# Substitutions in a minibinder modelled against an AsnC family transcriptional regulator

The starting design was a 64-residue minibinder that sat with one strand along an edge strand of its target, an AsnC family transcriptional regulator from Pseudomonadota. All structures and binding outcomes described here were predicted computationally, not measured.

Target sequence: MDELNRKMLALLQLDGRMSIADLANALKVSRATVKTRLDRLVAEGEITGFSVQLKSALSPHAVRAVMMLEIEGKPSNSLIVRLRAMPEVLAVHSTNGRWDFIVEIGTESLESFDHTIKAIRLLDSVSLSETSIKLTTHKSHA

Starting binder sequence: SIEKFISKLDPEDQELVREFFRFLRKNGYKITGVQKEDEDGFVIVYRDKDGDQFLTRFEVKEKK

Folding the sequences together gives this model.
Amino acid sequence: MDELNRKMLALLQLDGRMSIADLANALKVSRATVKTRLDRLVAEGEITGFSVQLKSALSPHAVRAVMMLEIEGKPSNSLIVRLRAMPEVLAVHSTNGRWDFIVEIGTESLESFDHTIKAIRLLDSVSLSETSIKLTTHKSHA
Amino acid sequence: SIEKFISKLDPEDQELVREFFRFLRKNGYKITGVQKEDEDGFVIVYRDKDGDQFLTRFEVKEKK
């Protein structure tokens, strides 16, 4: 990864809507240079996609949750691959305590939430689960 | 006291909790327990039509 690409990626991480012209001006290179490099980063998989960040008020039914999993036996790579293949699964973490995995879930509806947790519980090695829905309210300090 | 806890949540969280109860009833789930575990949250225990039991916790954030 050269310095120009690294700077371009940093700018796009701050503002993914920067135009080719804006990037070229900020990086002090030609538009052709930016386009060539950006297209290559996408083609080679260094850029895996673009997304938007939304206020929770724009999606009042958005559901974010953490699902704790206990695995019977030894977890396989196929379990982790299957979990990561689910678009509702935002992250999978291994733990070394009471639970084997922590799965971060984001869904647009309670219907999708319900379907997602049921699908995860049906995976062969999952023996027990508990789910916590994240509220936006912060608790008060005493 | 569950109602009191819910009333202190931000409005979007109150609506999410109410919608969750409506969703369970609409979809044939049986709510078998609702209990406050501490000052930070509560748990809904419910069963689907196949008899599988679920435990879903609603919990406030610690702090930013």

The binder's third strand and the following loop made backbone hydrogen bonds along the target from Thr131 to Lys139. Binder Phe20, Phe23, Tyr29 and Phe54 lay against the target's helical surface between Leu110 and Arg121, while binder Leu9, Asp10 and Asp13 met the target loop at Leu135 to Thr137. Each round modified the best design so far, termed the parent.

## Round 1: D40Q

One would expect the D40Q variant to bind far more weakly than the parent, and it was discarded. Binder Asp40, in a loop, had formed a salt bridge with target Lys139. Glutamine can hydrogen-bond but carries no charge, which may explain why the variant could not be placed reliably on the target.

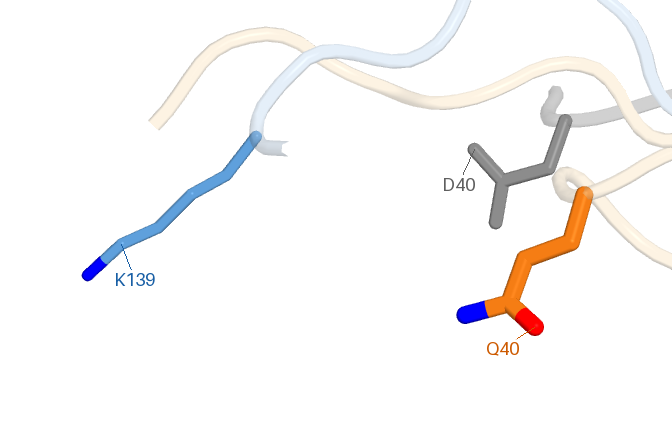
D40Q beside target Lys139, with the old side chain in gray, the new one in orange and the target in blue. In every panel, a dashed line is a polar contact in that particular model; the text follows the consensus of the predictions, so the two can differ.

## Round 2: L9V

L9V made predicted binding much weaker and was not kept. Binder Leu9 had reached from its loop to target Leu135 and Thr137, whereas the variant gave no dependable complex. Valine is also hydrophobic, but it was probably too short to fill the same space.

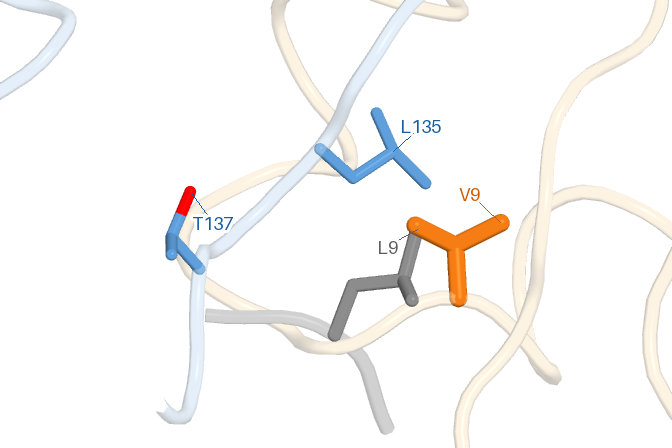
L9V with target Leu135 and Thr137.

## Round 3: L16Y/F54S

With L16Y/F54S installed, the design was predicted to be a far inferior binder, and the parent stood. Binder Leu16, in the second helix, had only grazed target Val63, Leu110, Ile133 and Leu135, while binder Phe54 had rested against target Ile117, Lys118 and Arg121. No convincing binding mode remained. Tyrosine may have crowded a nonpolar site, or serine may have left the target helix uncovered; the effects were not separated.

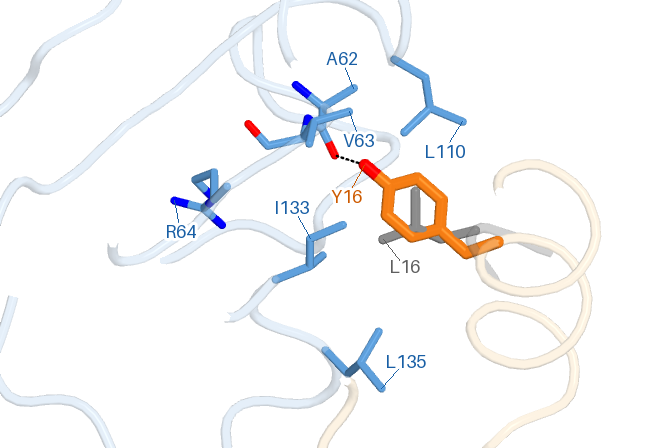
L16Y among target residues including Val63, Leu110, Ile133 and Leu135.

## Round 4: K63F

Variant K63F showed essentially no change in computed affinity and was not adopted. Near the binder's C terminus, Lys63 had touched target His141. Phenylalanine lay against target His138 and Lys139 instead, and binder Glu62 lost its salt bridge to that lysine, so gains and losses may have cancelled.

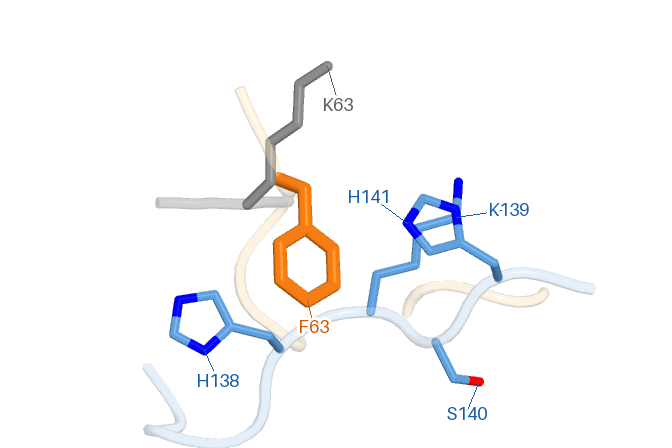
K63F alongside target His138 to His141.

## Round 5: L55V/K63E

For L55V/K63E, predicted binding improved, and this variant became the parent. In the binder's third strand, Leu55 had made only marginal contact, whereas Val55 packed against target Glu130 and formed a backbone hydrogen bond with target Thr131. Binder Glu63 merely brushed target His138 and Ser140, and backbone bonds from binder Glu59 to target Leu135 and from binder Lys61 to target Lys139 were lost. Valine's preference for strands offers a plausible reason for the gain, although neither substitution was tested alone.

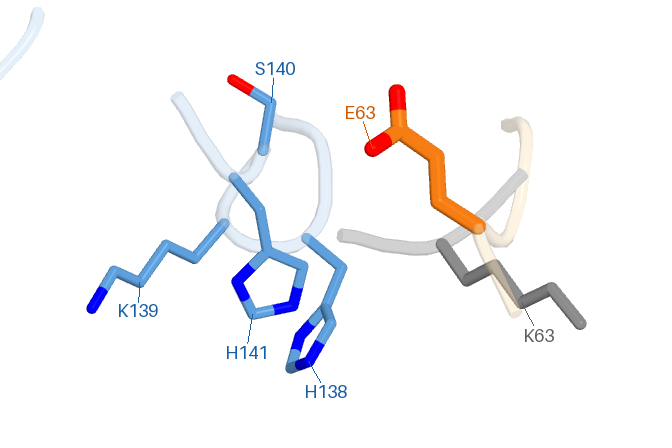
K63E alongside target His138 to His141.

## Round 6: F5M/E63R

The F5M/E63R variant would be expected to bind more weakly than the parent and was dropped. Binder position 5, in the first helix, had no lasting target contact with either side chain, and Arg63 gave up the light contacts of Glu63. Binder Leu16 also stopped packing against target Leu110. An indirect shift is possible, but the contacts did not settle the cause.

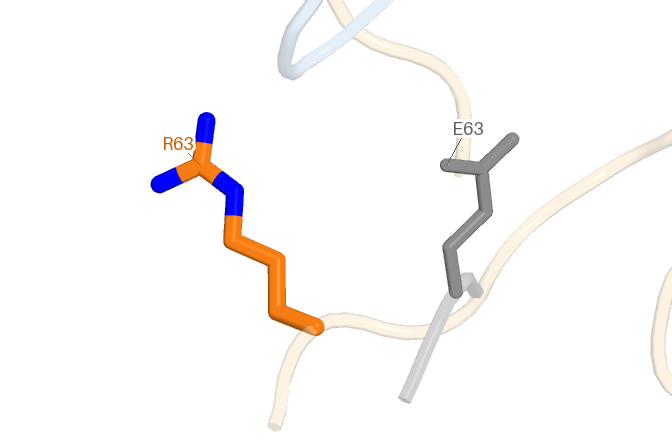
E63R with the old binder overlaid on the new pose and no target residue near enough to draw.

## Round 7: D13S/V55S

D13S/V55S made modelled binding much weaker and was rejected. In the binder's second helix, Asp13 had hydrogen-bonded to both the backbone and the side chain of target Thr136; serine kept only the backbone bond. Binder Ser55 lost the packing on target Glu130 and the strand pairing with Thr131. Either loss could have contributed, and new contact between binder Val17 and target Leu135 did not compensate.

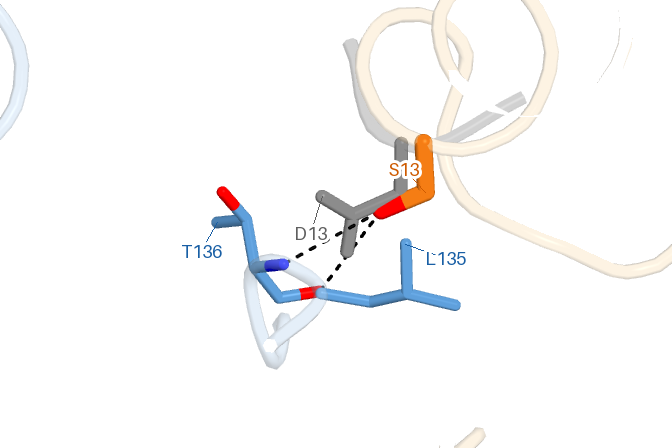
D13S with target Leu135 and Thr136.

## Round 8: F54E/E63N

With F54E/E63N, the design was predicted to be a much poorer binder and was set aside. Its position on the target became uncertain. Binder Glu63 had been peripheral, whereas Phe54 had covered target Ile117, Lys118 and Arg121. Glutamate might seem suited to those basic neighbours, but this result and round 3 suggested a need for nonpolar bulk, though neither isolated position 54.

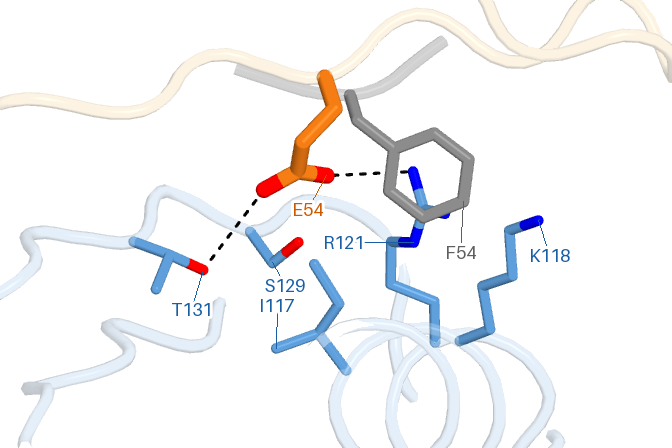
F54E facing target Ile117, Lys118, Arg121, Ser129 and Thr131.

## Round 9: R57E/E59D

For R57E/E59D, predicted binding deteriorated, and the parent was retained. Binder position 57 kept its backbone bonds to target Thr131 and Ile133, but the charge reversal removed a salt bridge to target Glu130. Binder position 59, on the same strand, made only glancing contact before and after, leaving the lost ion pair as the likelier cause.

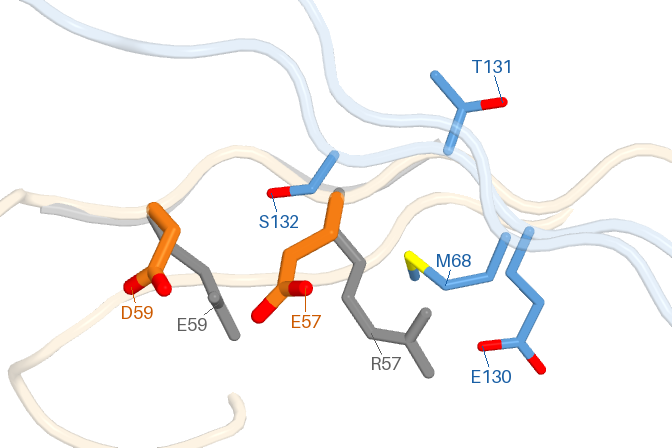
R57E/E59D with target Met68, Glu130, Thr131 and Ser132.

## Round 10: F58D

Variant F58D showed a large loss in computed affinity and was discarded. Binder Phe58, in the third strand, had packed against target Ile133 and Leu135, and no credible complex emerged with aspartate. Burying a carboxylate against these aliphatic side chains would probably strip away its water without supplying a polar partner.

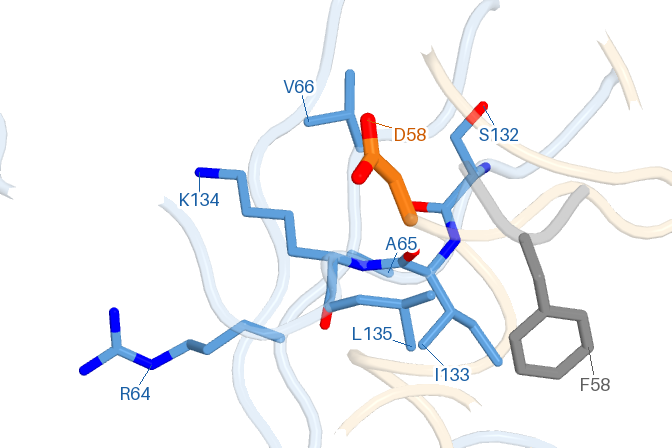
F58D laid onto the earlier design's pose, near target residues including Ile133 and Leu135.

## Round 11: D10Q/Y29D

One would expect D10Q/Y29D to bind more weakly than the parent, and it was not carried forward. Both sites lay in binder loops. Gln10 lost only a faint contact with target Thr136, but binder Tyr29 had packed against and hydrogen-bonded to target Asp114 and Lys118. Aspartate replaced those interactions with a negative charge close to Asp114, so repulsion probably contributed.

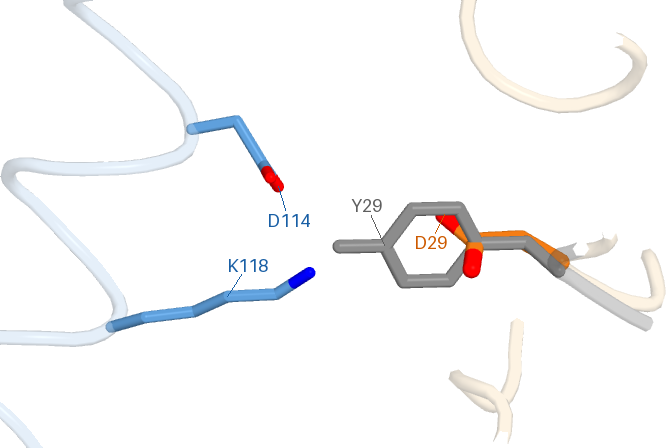
Y29D with target Asp114 and Lys118.

## Round 12: V17I

V17I made predicted binding stronger and was carried forward. Neither side chain at this site in the binder's second helix held a steady contact with the target. However, binder Glu59 gained a hydrogen bond to target Ser132 and backbone bonds to target Ile133 and Leu135, while binder Phe20 lost contact with Ile133. The larger side chain may have adjusted the binder's internal packing in favor of strand pairing.

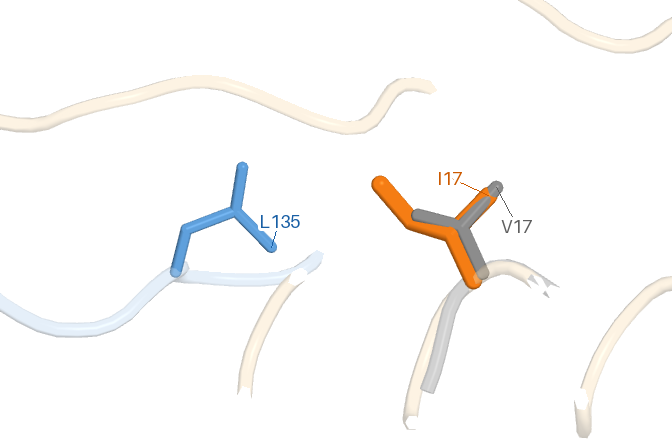
V17I with target Leu135.

## Round 13: F20L

With F20L installed, the design was modelled as a far inferior binder and was rejected. Leucine, like phenylalanine, reached target Leu110 from the second helix, yet binder Glu59 lost the hydrogen bonds gained in round 12. The aromatic ring may therefore have supported the geometry of the binder's strand as well as touching the target.

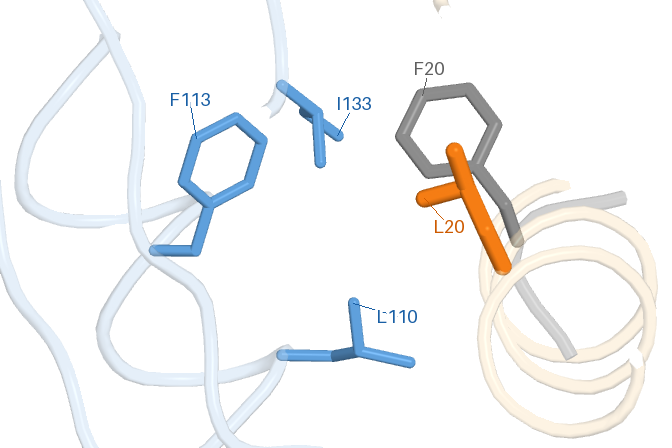
F20L with target Leu110, Phe113 and Ile133.

## Round 14: E12L

Variant E12L showed about the same predicted affinity as the parent, which was kept. Binder Glu12, in the second helix, had hydrogen-bonded to target Thr136, whereas leucine leaned on target Pro60. A polar contact was apparently exchanged for a nonpolar one of similar value.

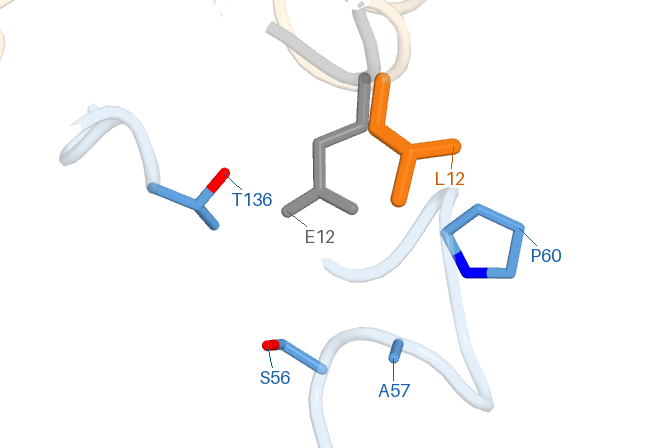
E12L with target Ser56, Ala57, Pro60 and Thr136.

## Round 15: D13N

For D13N, computed binding deteriorated sharply, and the substitution was dropped. Binder Asn13 still touched target Leu135 and bonded to the backbone of Thr136, but lost the packing and side-chain hydrogen bond with that threonine, as serine had. Added contact between binder Val60 and target Leu135 did not offset this. Because asparagine nearly matches aspartate in size, the carboxylate itself appeared to matter.

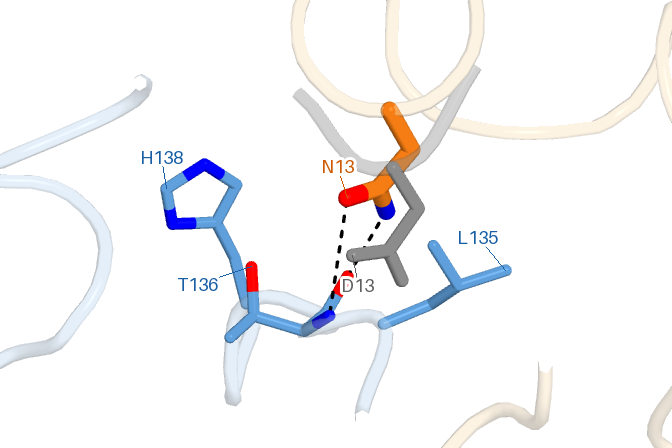
D13N with target Leu135, Thr136 and His138.

## Round 16: D10S/F23H

The D10S/F23H variant would be expected to bind less tightly than the parent and was not adopted. Binder Ser10 gained hydrogen bonds to target Thr136 and Thr137. In the second helix, binder His23 kept the packing on target Leu110, Glu111 and Asp114 and added a hydrogen bond to Asp114. These contacts did not explain the loss, although burying a more polar ring may have carried a cost.

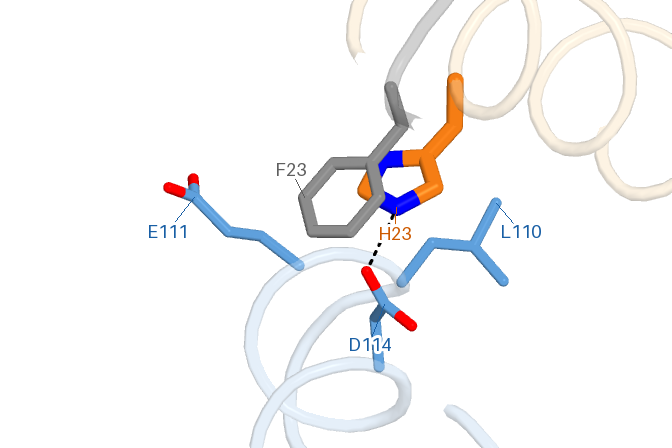
F23H with target Leu110, Glu111 and Asp114.

## Round 17: F54W

F54W made predicted binding stronger and was retained. From the third strand, tryptophan lay against target Ile117, Lys118 and Arg121, as phenylalanine had. Binder Asp48 regained a salt bridge to Lys118 seen in the starting design, while binder Tyr29 ceased packing against that lysine. The larger ring probably gave better cover to the isoleucine and the aliphatic stems of the basic residues, consistent with the losses in variants carrying serine or glutamate here.

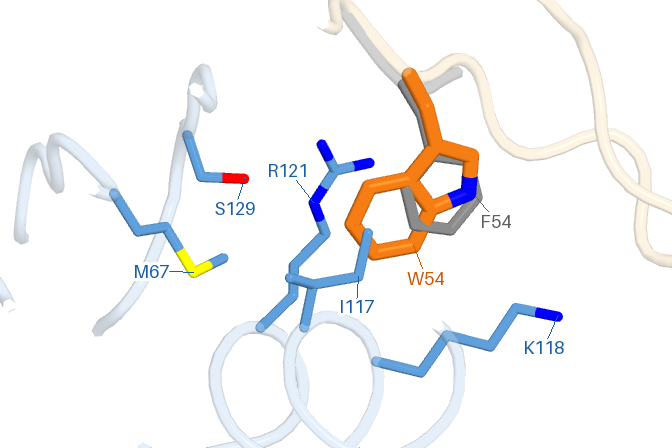
F54W with target Met67, Ile117, Lys118, Arg121 and Ser129.

## Final design: V17I/F54W/L55V/K63E

The best design combined V17I/F54W/L55V/K63E. It was predicted to bind far better than the starting design, and its interface was modelled with confidence.

Final binder sequence: SIEKFISKLDPEDQELIREFFRFLRKNGYKITGVQKEDEDGFVIVYRDKDGDQWVTRFEVKEEK

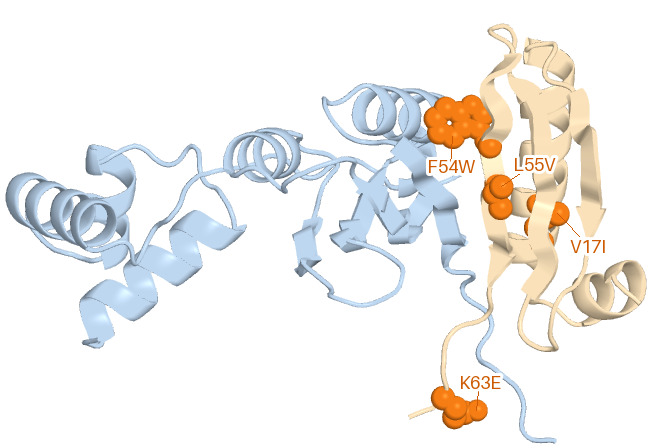
The whole final complex, with the target in pale blue, the binder in pale orange and side chains that differ from the start as orange spheres.

## What the predictions favored

The predictions favored a binder strand paired with target Thr131 to Leu135 and flanked by hydrophobic side chains. On the binder, these were a large aromatic at position 54, preferably tryptophan, phenylalanine at 20 and 58, and leucine at 9. Isoleucine at 17 seemed to help indirectly. Valine at 55, phenylalanine at 23 and tyrosine at 29 were also preferred, though only on evidence from paired substitutions.

The favored polar contacts were specific: binder Asp13 with target Thr136, binder Asp40 with target Lys139 and, less certainly, binder Arg57 with target Glu130. Binder positions 12 and 63 each tolerated a hydrophobic replacement. The models argued against neutralizing those aspartates, shrinking the hydrophobic anchors, or placing a negative charge against target Ile133 and Leu135 or, probably, beside target Asp114 or Glu130. Additional hydrogen bonds alone did not ensure better predicted binding.